A binder for the large ribosomal subunit protein uL23 from Verrucomicrobiota faces a mixed surface, where aromatic and aliphatic side chains lie near exposed backbone and loops rich in lysine and arginine. Covering it means displacing water from these groups and offering each a suitable partner in return.

The target sequence is: MNEPYDIIDTVRLTEKATLLAEKENKYVFRVKPHANKTQIKQAIERLFKKTVVAVNTCNYAGKKKRERTAAFGHKSDWKKAIVTLKAGDKIELA

The starting binder, a helical miniprotein of 81 residues, is: SMAARLKRRIRRLRRIIRALQRRINIVERMLDEIARIGSDALDDMEDRLDYIKDGLAKRQFRTIVALQETIRMLAAVEANQ

Computed backbone of the complex, before any changes:
Amino acid sequence: MNEPYDIIDTVRLTEKATLLAEKENKYVFRVKPHANKTQIKQAIERLFKKTVVAVNTCNYAGKKKRERTAAFGHKSDWKKAIVTLKAGDKIELA
Amino acid sequence: SMAARLKRRIRRLRRIIRALQRRINIVERMLDEIARIGSDALDDMEDRLDYIKDGLAKRQFRTIVALQETIRMLAAVEANQ
Repeated sequence: MNEPYDIIDTVRLTEKATLLAEKENKYVFRVKPHANKTQIKQAIERLFKKTVVAVNTCNYAGKKKRERTAAFGHKSDWKKAIVTLKAGDKIELA
Repeated sequence: SMAARLKRRIRRLRRIIRALQRRINIVERMLDEIARIGSDALDDMEDRLDYIKDGLAKRQFRTIVALQETIRMLAAVEANQ
């Protein structure tokens, strides 16, 4: 099984994301573009020891690779994952 | 006591998470300014700022995981008292 950090990159802490967590028990993660819903569920459950009831994903294109320079123009695609936890389960983000 | 040490660690981790968020917000404002200017001459700076922001966000995420672990440890200690 892959390490959770091979699947999950970051979590969103914007005001909107905080409201989603408080009101709907939904958490927004940035994940690897190749991660499927099962991998995302398992990674979150392993990291936070909480039960995931739903994972919804959306793919986003990174910036195009630029012919000018590879070092800083190499932006990867990424995937947004909205993870819903079981009622009564919460992650305190801060 | 162990509970007191864990509570101090929780406060420290929360401060780190908030400080990282403030740094991320500063970088986002810089990226917004670059987008408003819209000059190709700023493409390299935009890439550097994106790189910095990604690093800050990854560090913040690992700190959030540590916070959750510390909260669980505190709950276990208090349940045994």

All structures and binding effects here are model predictions, and experiments might show something different. Each design makes one swap in the parent, the best sequence up to that point.

The first design carries Val65→Glu, in the binder's second helix, where valine rests against the target's Tyr5, Leu47 and Phe48. Predicted affinity falls sharply. The binder can no longer be placed on the target with confidence, so there are no new contacts to read. The likely problem is that a carboxylate must shed water to enter this nonpolar patch and gets little back.

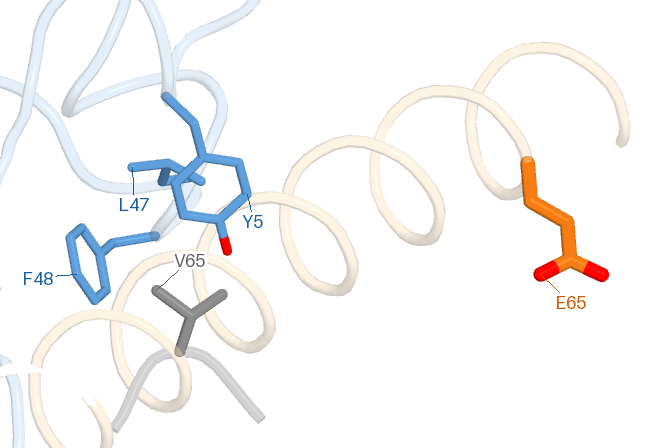
Val65→Glu is laid onto the parent's pose, with the old side chain in gray, the new one in orange, and target Tyr5, Leu47 and Phe48 in blue. Each close-up shows one of several predicted models, with close polar atoms joined by dashes; a bond that most other predictions lack is treated as absent in the text.

One helical turn away, Phe61→Val replaces a ring that touches target Tyr5, Ile8 through Val11, Phe29, Leu47 and Phe48. The design ranks about level with the parent, which is kept. Valine reaches only Tyr5 and Thr10. Elsewhere, binder Ile17 and Gln21 meet target Ala94 and Leu13, while salt bridges to target Arg66 disappear. The gains may offset the losses, or the ring may contribute less than its reach suggests.

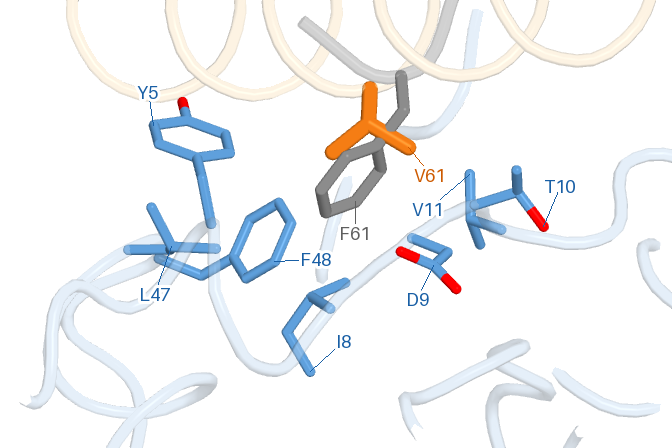
Phe61→Val is shown among target Tyr5, Ile8 through Val11, Leu47 and Phe48.

Ile64→Val removes one carbon from a second-helix side chain lying against target Leu13 and Leu93. This swap is expected to enhance affinity greatly, and the design becomes the parent. Val64 keeps only Leu93, binder Ile17 gains target Ala94, and binder Asp47 and Asp50 lose salt bridges to target Arg66 and Lys75, respectively. The contacts alone do not explain so large a gain, though a smaller side chain may let the helices settle more comfortably.

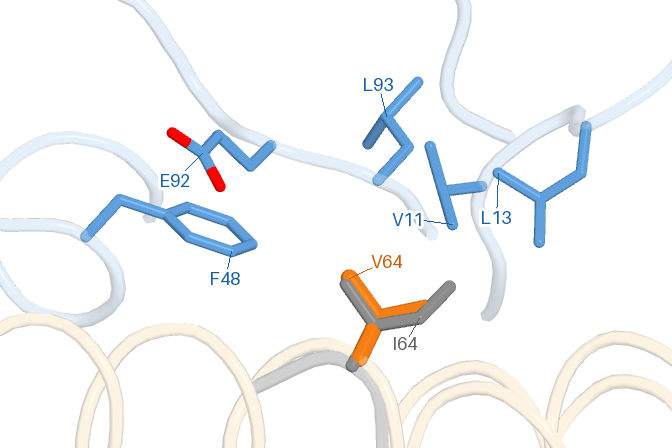
Ile64→Val appears beside target Val11, Leu13, Phe48, Glu92 and Leu93.

Phe61→Tyr adds a hydroxyl to the ring nestled between the target's Tyr5, Phe29, Leu47 and Phe48. The result ranks far lower. Tyrosine still touches Tyr5 and Ile8 through Val11 but loses Phe29, Leu47 and Phe48, and binder Val65 also parts from Phe48. Since valine is tolerated with less contact, the trouble is probably the hydroxyl itself, whose length or polarity may disturb the seating of the helix.

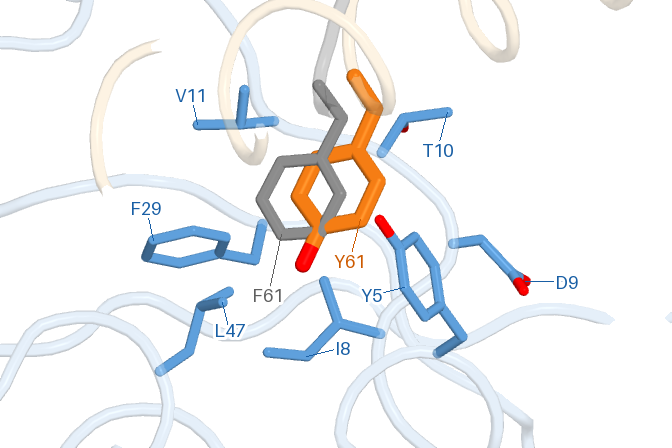
Phe61→Tyr is drawn with target Tyr5, Ile8 through Val11, Phe29 and Leu47.

Farther along the second helix, Gln68→His changes a residue that leans on target Phe48, Ile91 and Glu92 and hydrogen-bonds to the Glu92 backbone. Predicted affinity hardly moves, and glutamine stays. Histidine reproduces all of these contacts, and binder Val64 now touches target Phe48. The imidazole apparently substitutes for the amide without adding an advantage.

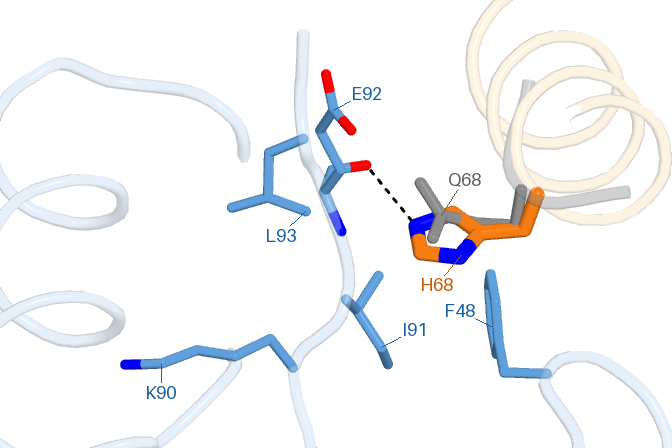
Gln68→His is seen near target Phe48, Ile91 and Glu92.

Val65→Gly removes the side chain that covers target Tyr5, Leu47 and Phe48. The swap is expected to reduce affinity severely. Glycine only grazes Tyr5 and Leu47, and its flexibility may also destabilize the helix. Together with the glutamate result, this suggests that position 65 needs nonpolar bulk, and that being uncharged is not enough.

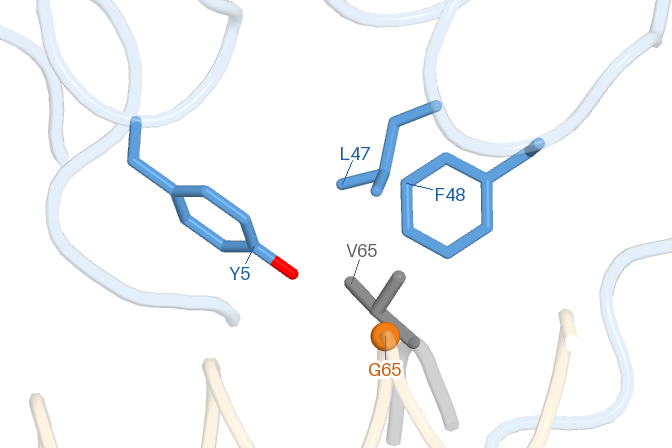
Val65→Gly is shown with target Tyr5, Leu47 and Phe48.

Phe61→Asp puts a short acid in place of the ring that reaches target Tyr5, Asp9, Phe29, Leu47 and Phe48, among others. This design ranks far lower than the parent, and no reliable bound arrangement emerges. Burying a charge among nonpolar groups, close to the target's own Asp9, is probably costly. Size alone is an unlikely cause, given the valine result.

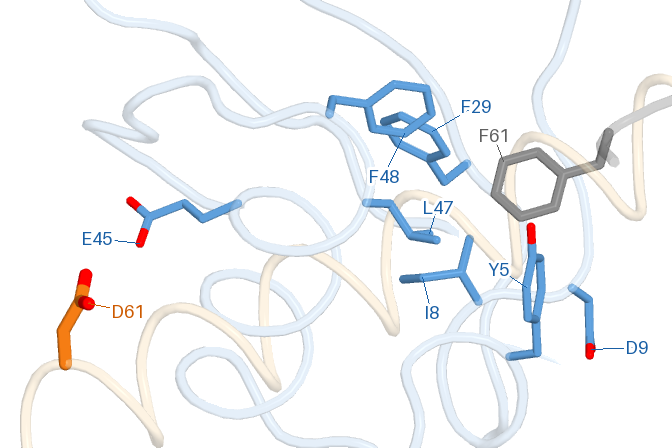
Phe61→Asp is laid onto the parent's pose, with target Tyr5, Asp9, Phe29, Leu47 and Phe48.

In the binder's first helix, Ile17→Gln alters a residue resting on Ala94, the last residue of the target chain. Predicted affinity falls a long way. Glutamine lies against target Leu13 instead, and binder Val64 loses target Leu93. New polar contacts from binder Asp43 and Asp47 to target Arg66 do not compensate. Isoleucine probably gives the target's tail a nonpolar support that an amide cannot.

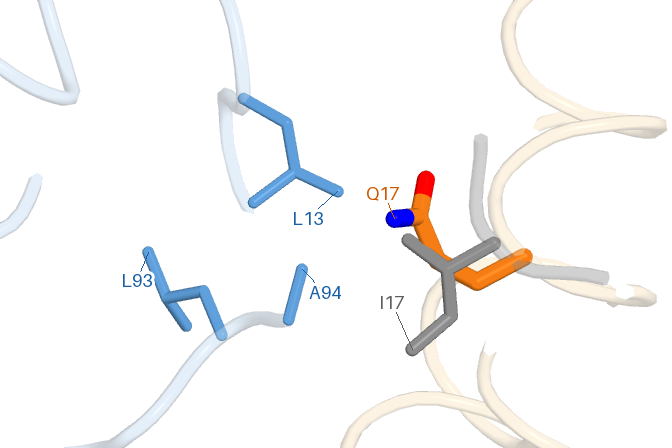
Ile17→Gln appears with target Leu13, Leu93 and Ala94.

Gln68→Asn shortens the side chain that touches target Phe48, Ile91 and Glu92 and bonds to the Glu92 backbone. Predicted affinity rises, and the new parent carries both Val64 and Asn68. Asparagine gives up Ile91 but keeps the rest. Binder Val64 shifts from target Leu93 to Phe48, binder Leu67 meets Glu92, and binder Arg14 hydrogen-bonds to the backbone of target Ala94. Making the same bond with a shorter side chain may draw the target's tail closer.

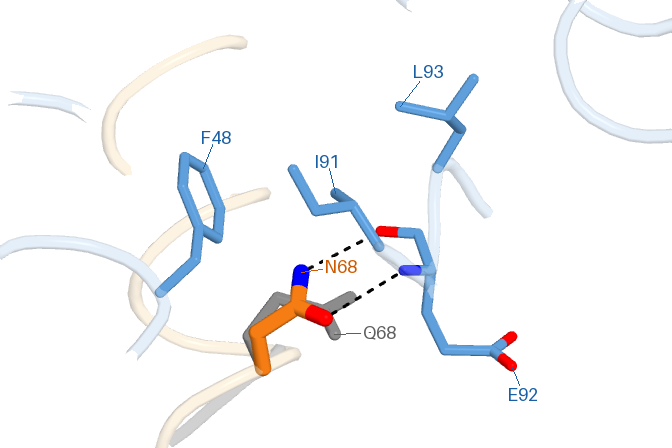
Gln68→Asn is drawn beside target Phe48, Ile91, Glu92 and Leu93.

A turn farther on, Ile71→Ala trims a side chain lying along target Glu92. The ranking is essentially unchanged, so isoleucine remains. Alanine only brushes Glu92, and binder Arg14 and Glu46 lose polar bonds to target Ala94 and Lys63, respectively. Bulk at this edge of the interface seems dispensable.

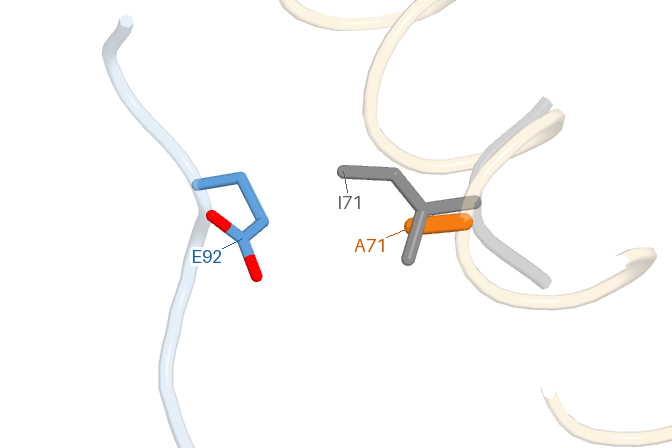
Ile71→Ala is shown next to target Glu92.

Earlier in the second helix, Asp47→Ile replaces an acid that forms salt bridges with target Lys63 and Arg66. Predicted affinity holds steady, and the parent is retained. Isoleucine touches target Gly73 instead, while binder Arg48 leaves target Phe72. Exposed salt bridges compete with water, which may be why these are so easily spared.

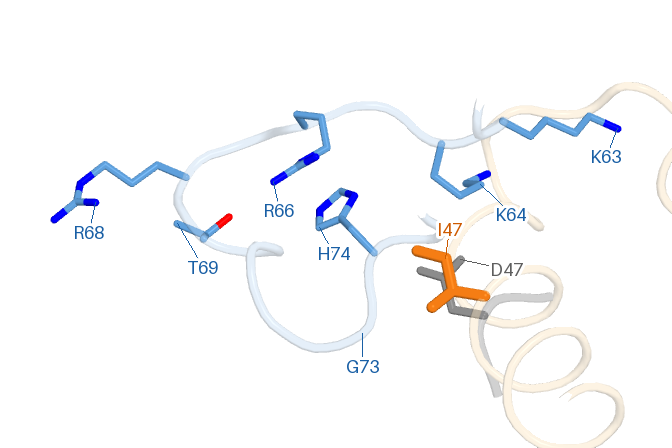
Asp47→Ile is seen with target Lys63, Arg66 and Gly73.

Asp43→Trp introduces a large ring where aspartate rests on target Arg66. The design ranks alongside the parent and is not kept. Tryptophan contacts both Lys63 and Arg66 of the target, but covering these flexible side chains apparently brings little.

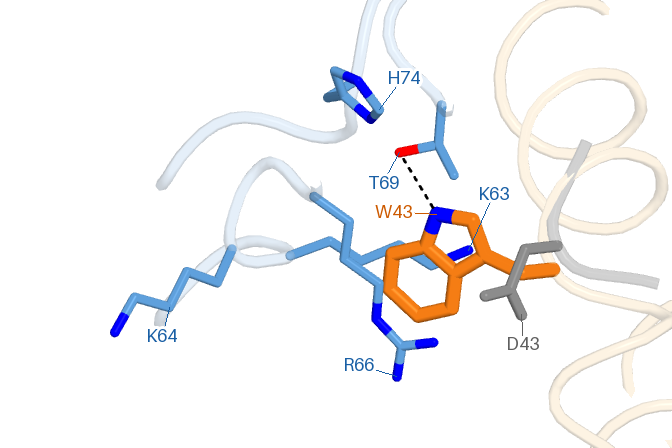
Asp43→Trp appears near target Lys63 and Arg66.

Midway along the second helix, Asp54→Glu lengthens the acid paired with target Arg30. Little change in affinity is expected, and aspartate stays. Glutamate finds no lasting partner, and binder Lys58 comes near the like-charged target Lys32. This salt bridge, too, seems to matter little.

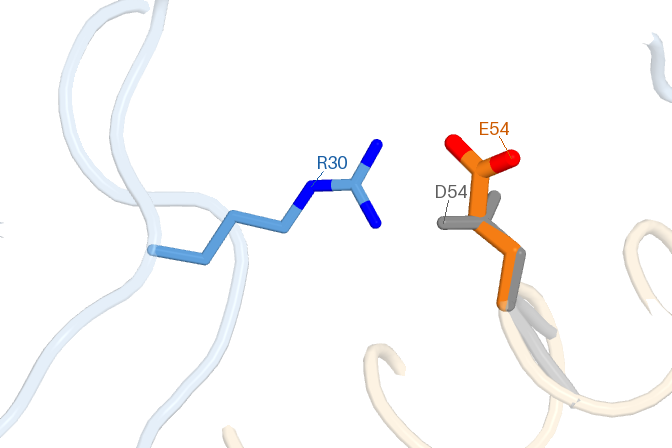
Asp54→Glu is drawn with target Arg30.

Asp44→Glu makes the same extension at a residue that hydrogen-bonds to target Thr69. The two designs rank about equally, so the parent stands. Glutamate merely skims target Thr69 and Phe72, suggesting that the lost bond contributes little.

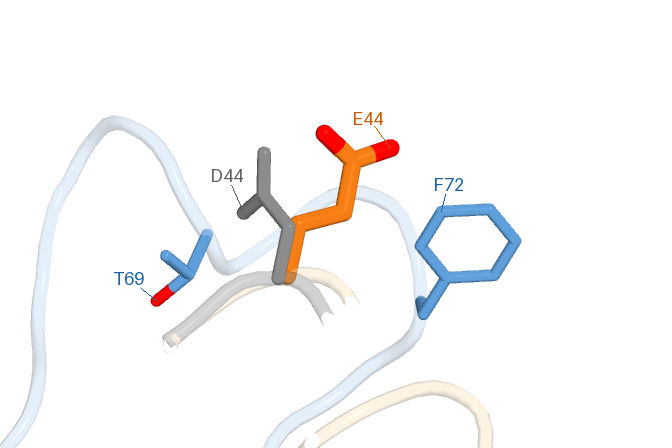
Asp44→Glu is shown beside target Thr69 and Phe72.

Ile71→Asn places an amide where isoleucine leans on target Glu92. Predicted affinity stays much the same, and the swap is not carried forward. Asparagine hydrogen-bonds to Glu92, while binder Arg14 loses its bond to target Ala94. As with alanine, the position appears permissive.

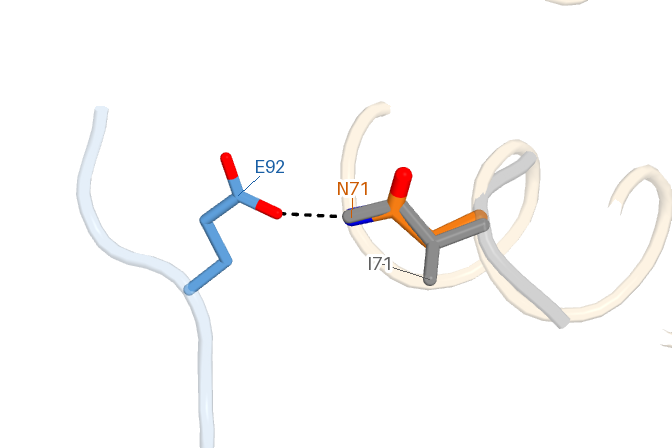
Ile71→Asn appears with target Glu92.

Asp43→Tyr tries another aromatic residue in place of the acid touching target Arg66. It ranks roughly even with the parent, which is kept. Tyrosine lies against target Arg66 and Glu67. Like the tryptophan result, this suggests that extra surface against this loop earns little.

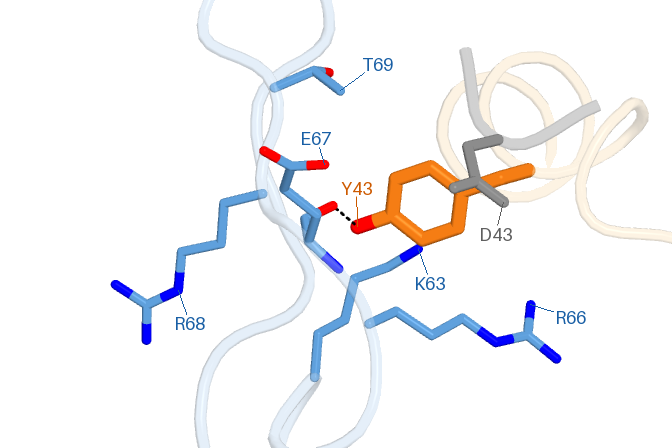
Asp43→Tyr is seen near target Lys63, Arg66 and Glu67.

Ala57→Met extends a small second-helix residue sitting on target Thr10. Affinity is expected to stay about the same, and alanine remains. Methionine still touches only Thr10, so its added length probably finds nothing useful to fill.

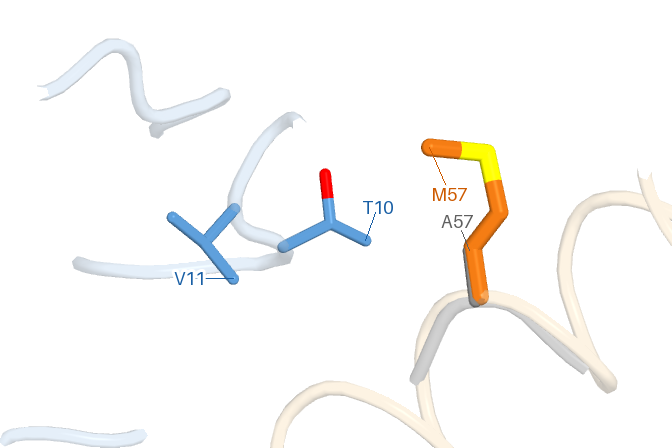
Ala57→Met is drawn beside target Thr10 and Val11.

Val64→Tyr enlarges a residue that now touches only target Phe48. Predicted affinity falls steeply. Tyrosine reaches target Val11, Leu13, Phe48 and Ile91 through Ala94, and hydrogen-bonds to the Glu92 and Leu93 backbone. However, binder Arg14 loses target Ala94, and binder Asp47 loses its bridge to target Lys63. The ring may crowd the target's tail out of position, which would fit the preference for valine over isoleucine. More contact need not mean a better fit.

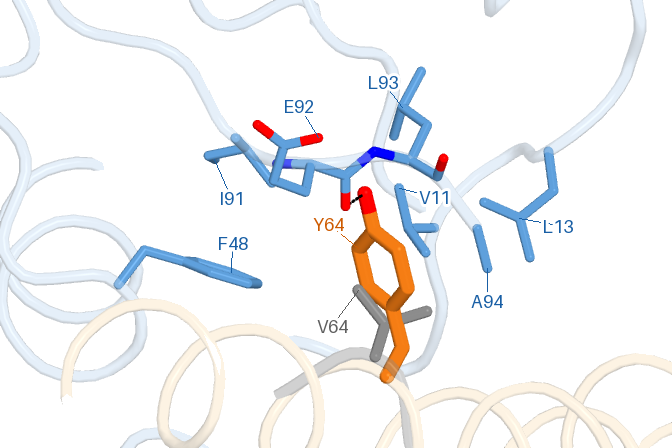
Val64→Tyr is shown among target Val11, Leu13, Phe48 and Ile91 through Ala94.

The best design overall carries Ile64→Val/Gln68→Asn. It ranks far higher than the start, and its interface is predicted with confidence.

Its sequence is: SMAARLKRRIRRLRRIIRALQRRINIVERMLDEIARIGSDALDDMEDRLDYIKDGLAKRQFRTVVALNETIRMLAAVEANQ

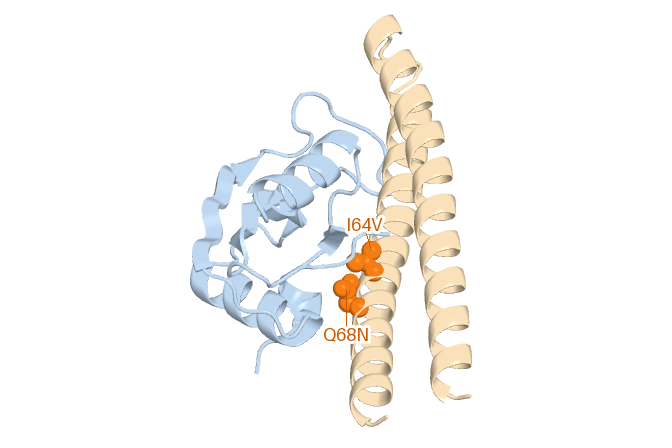
The final complex shows the target in pale blue and the binder in pale orange, with the Val64 and Asn68 side chains as orange spheres.

The predictions favor a binder whose second helix covers target Tyr5, Leu47 and Phe48 with nonpolar side chains. Binder position 65 suits valine, and position 61 accepts phenylalanine or, at least in the starting design, valine. Near the target's tail, they favor compact residues: valine at binder position 64, and asparagine at 68 to bond with the backbone of target Glu92. From the first helix, a nonpolar Ile17 supports target Ala94.

Binder positions 43, 44, 47, 54, 57 and 71 tolerate the single swaps tried, with no predicted gain. The changes the predictions disfavor lie in and around the nonpolar core: an acid at 61 or 65, tyrosine at 61, glycine at 65, glutamine at 17, and extra bulk at 64.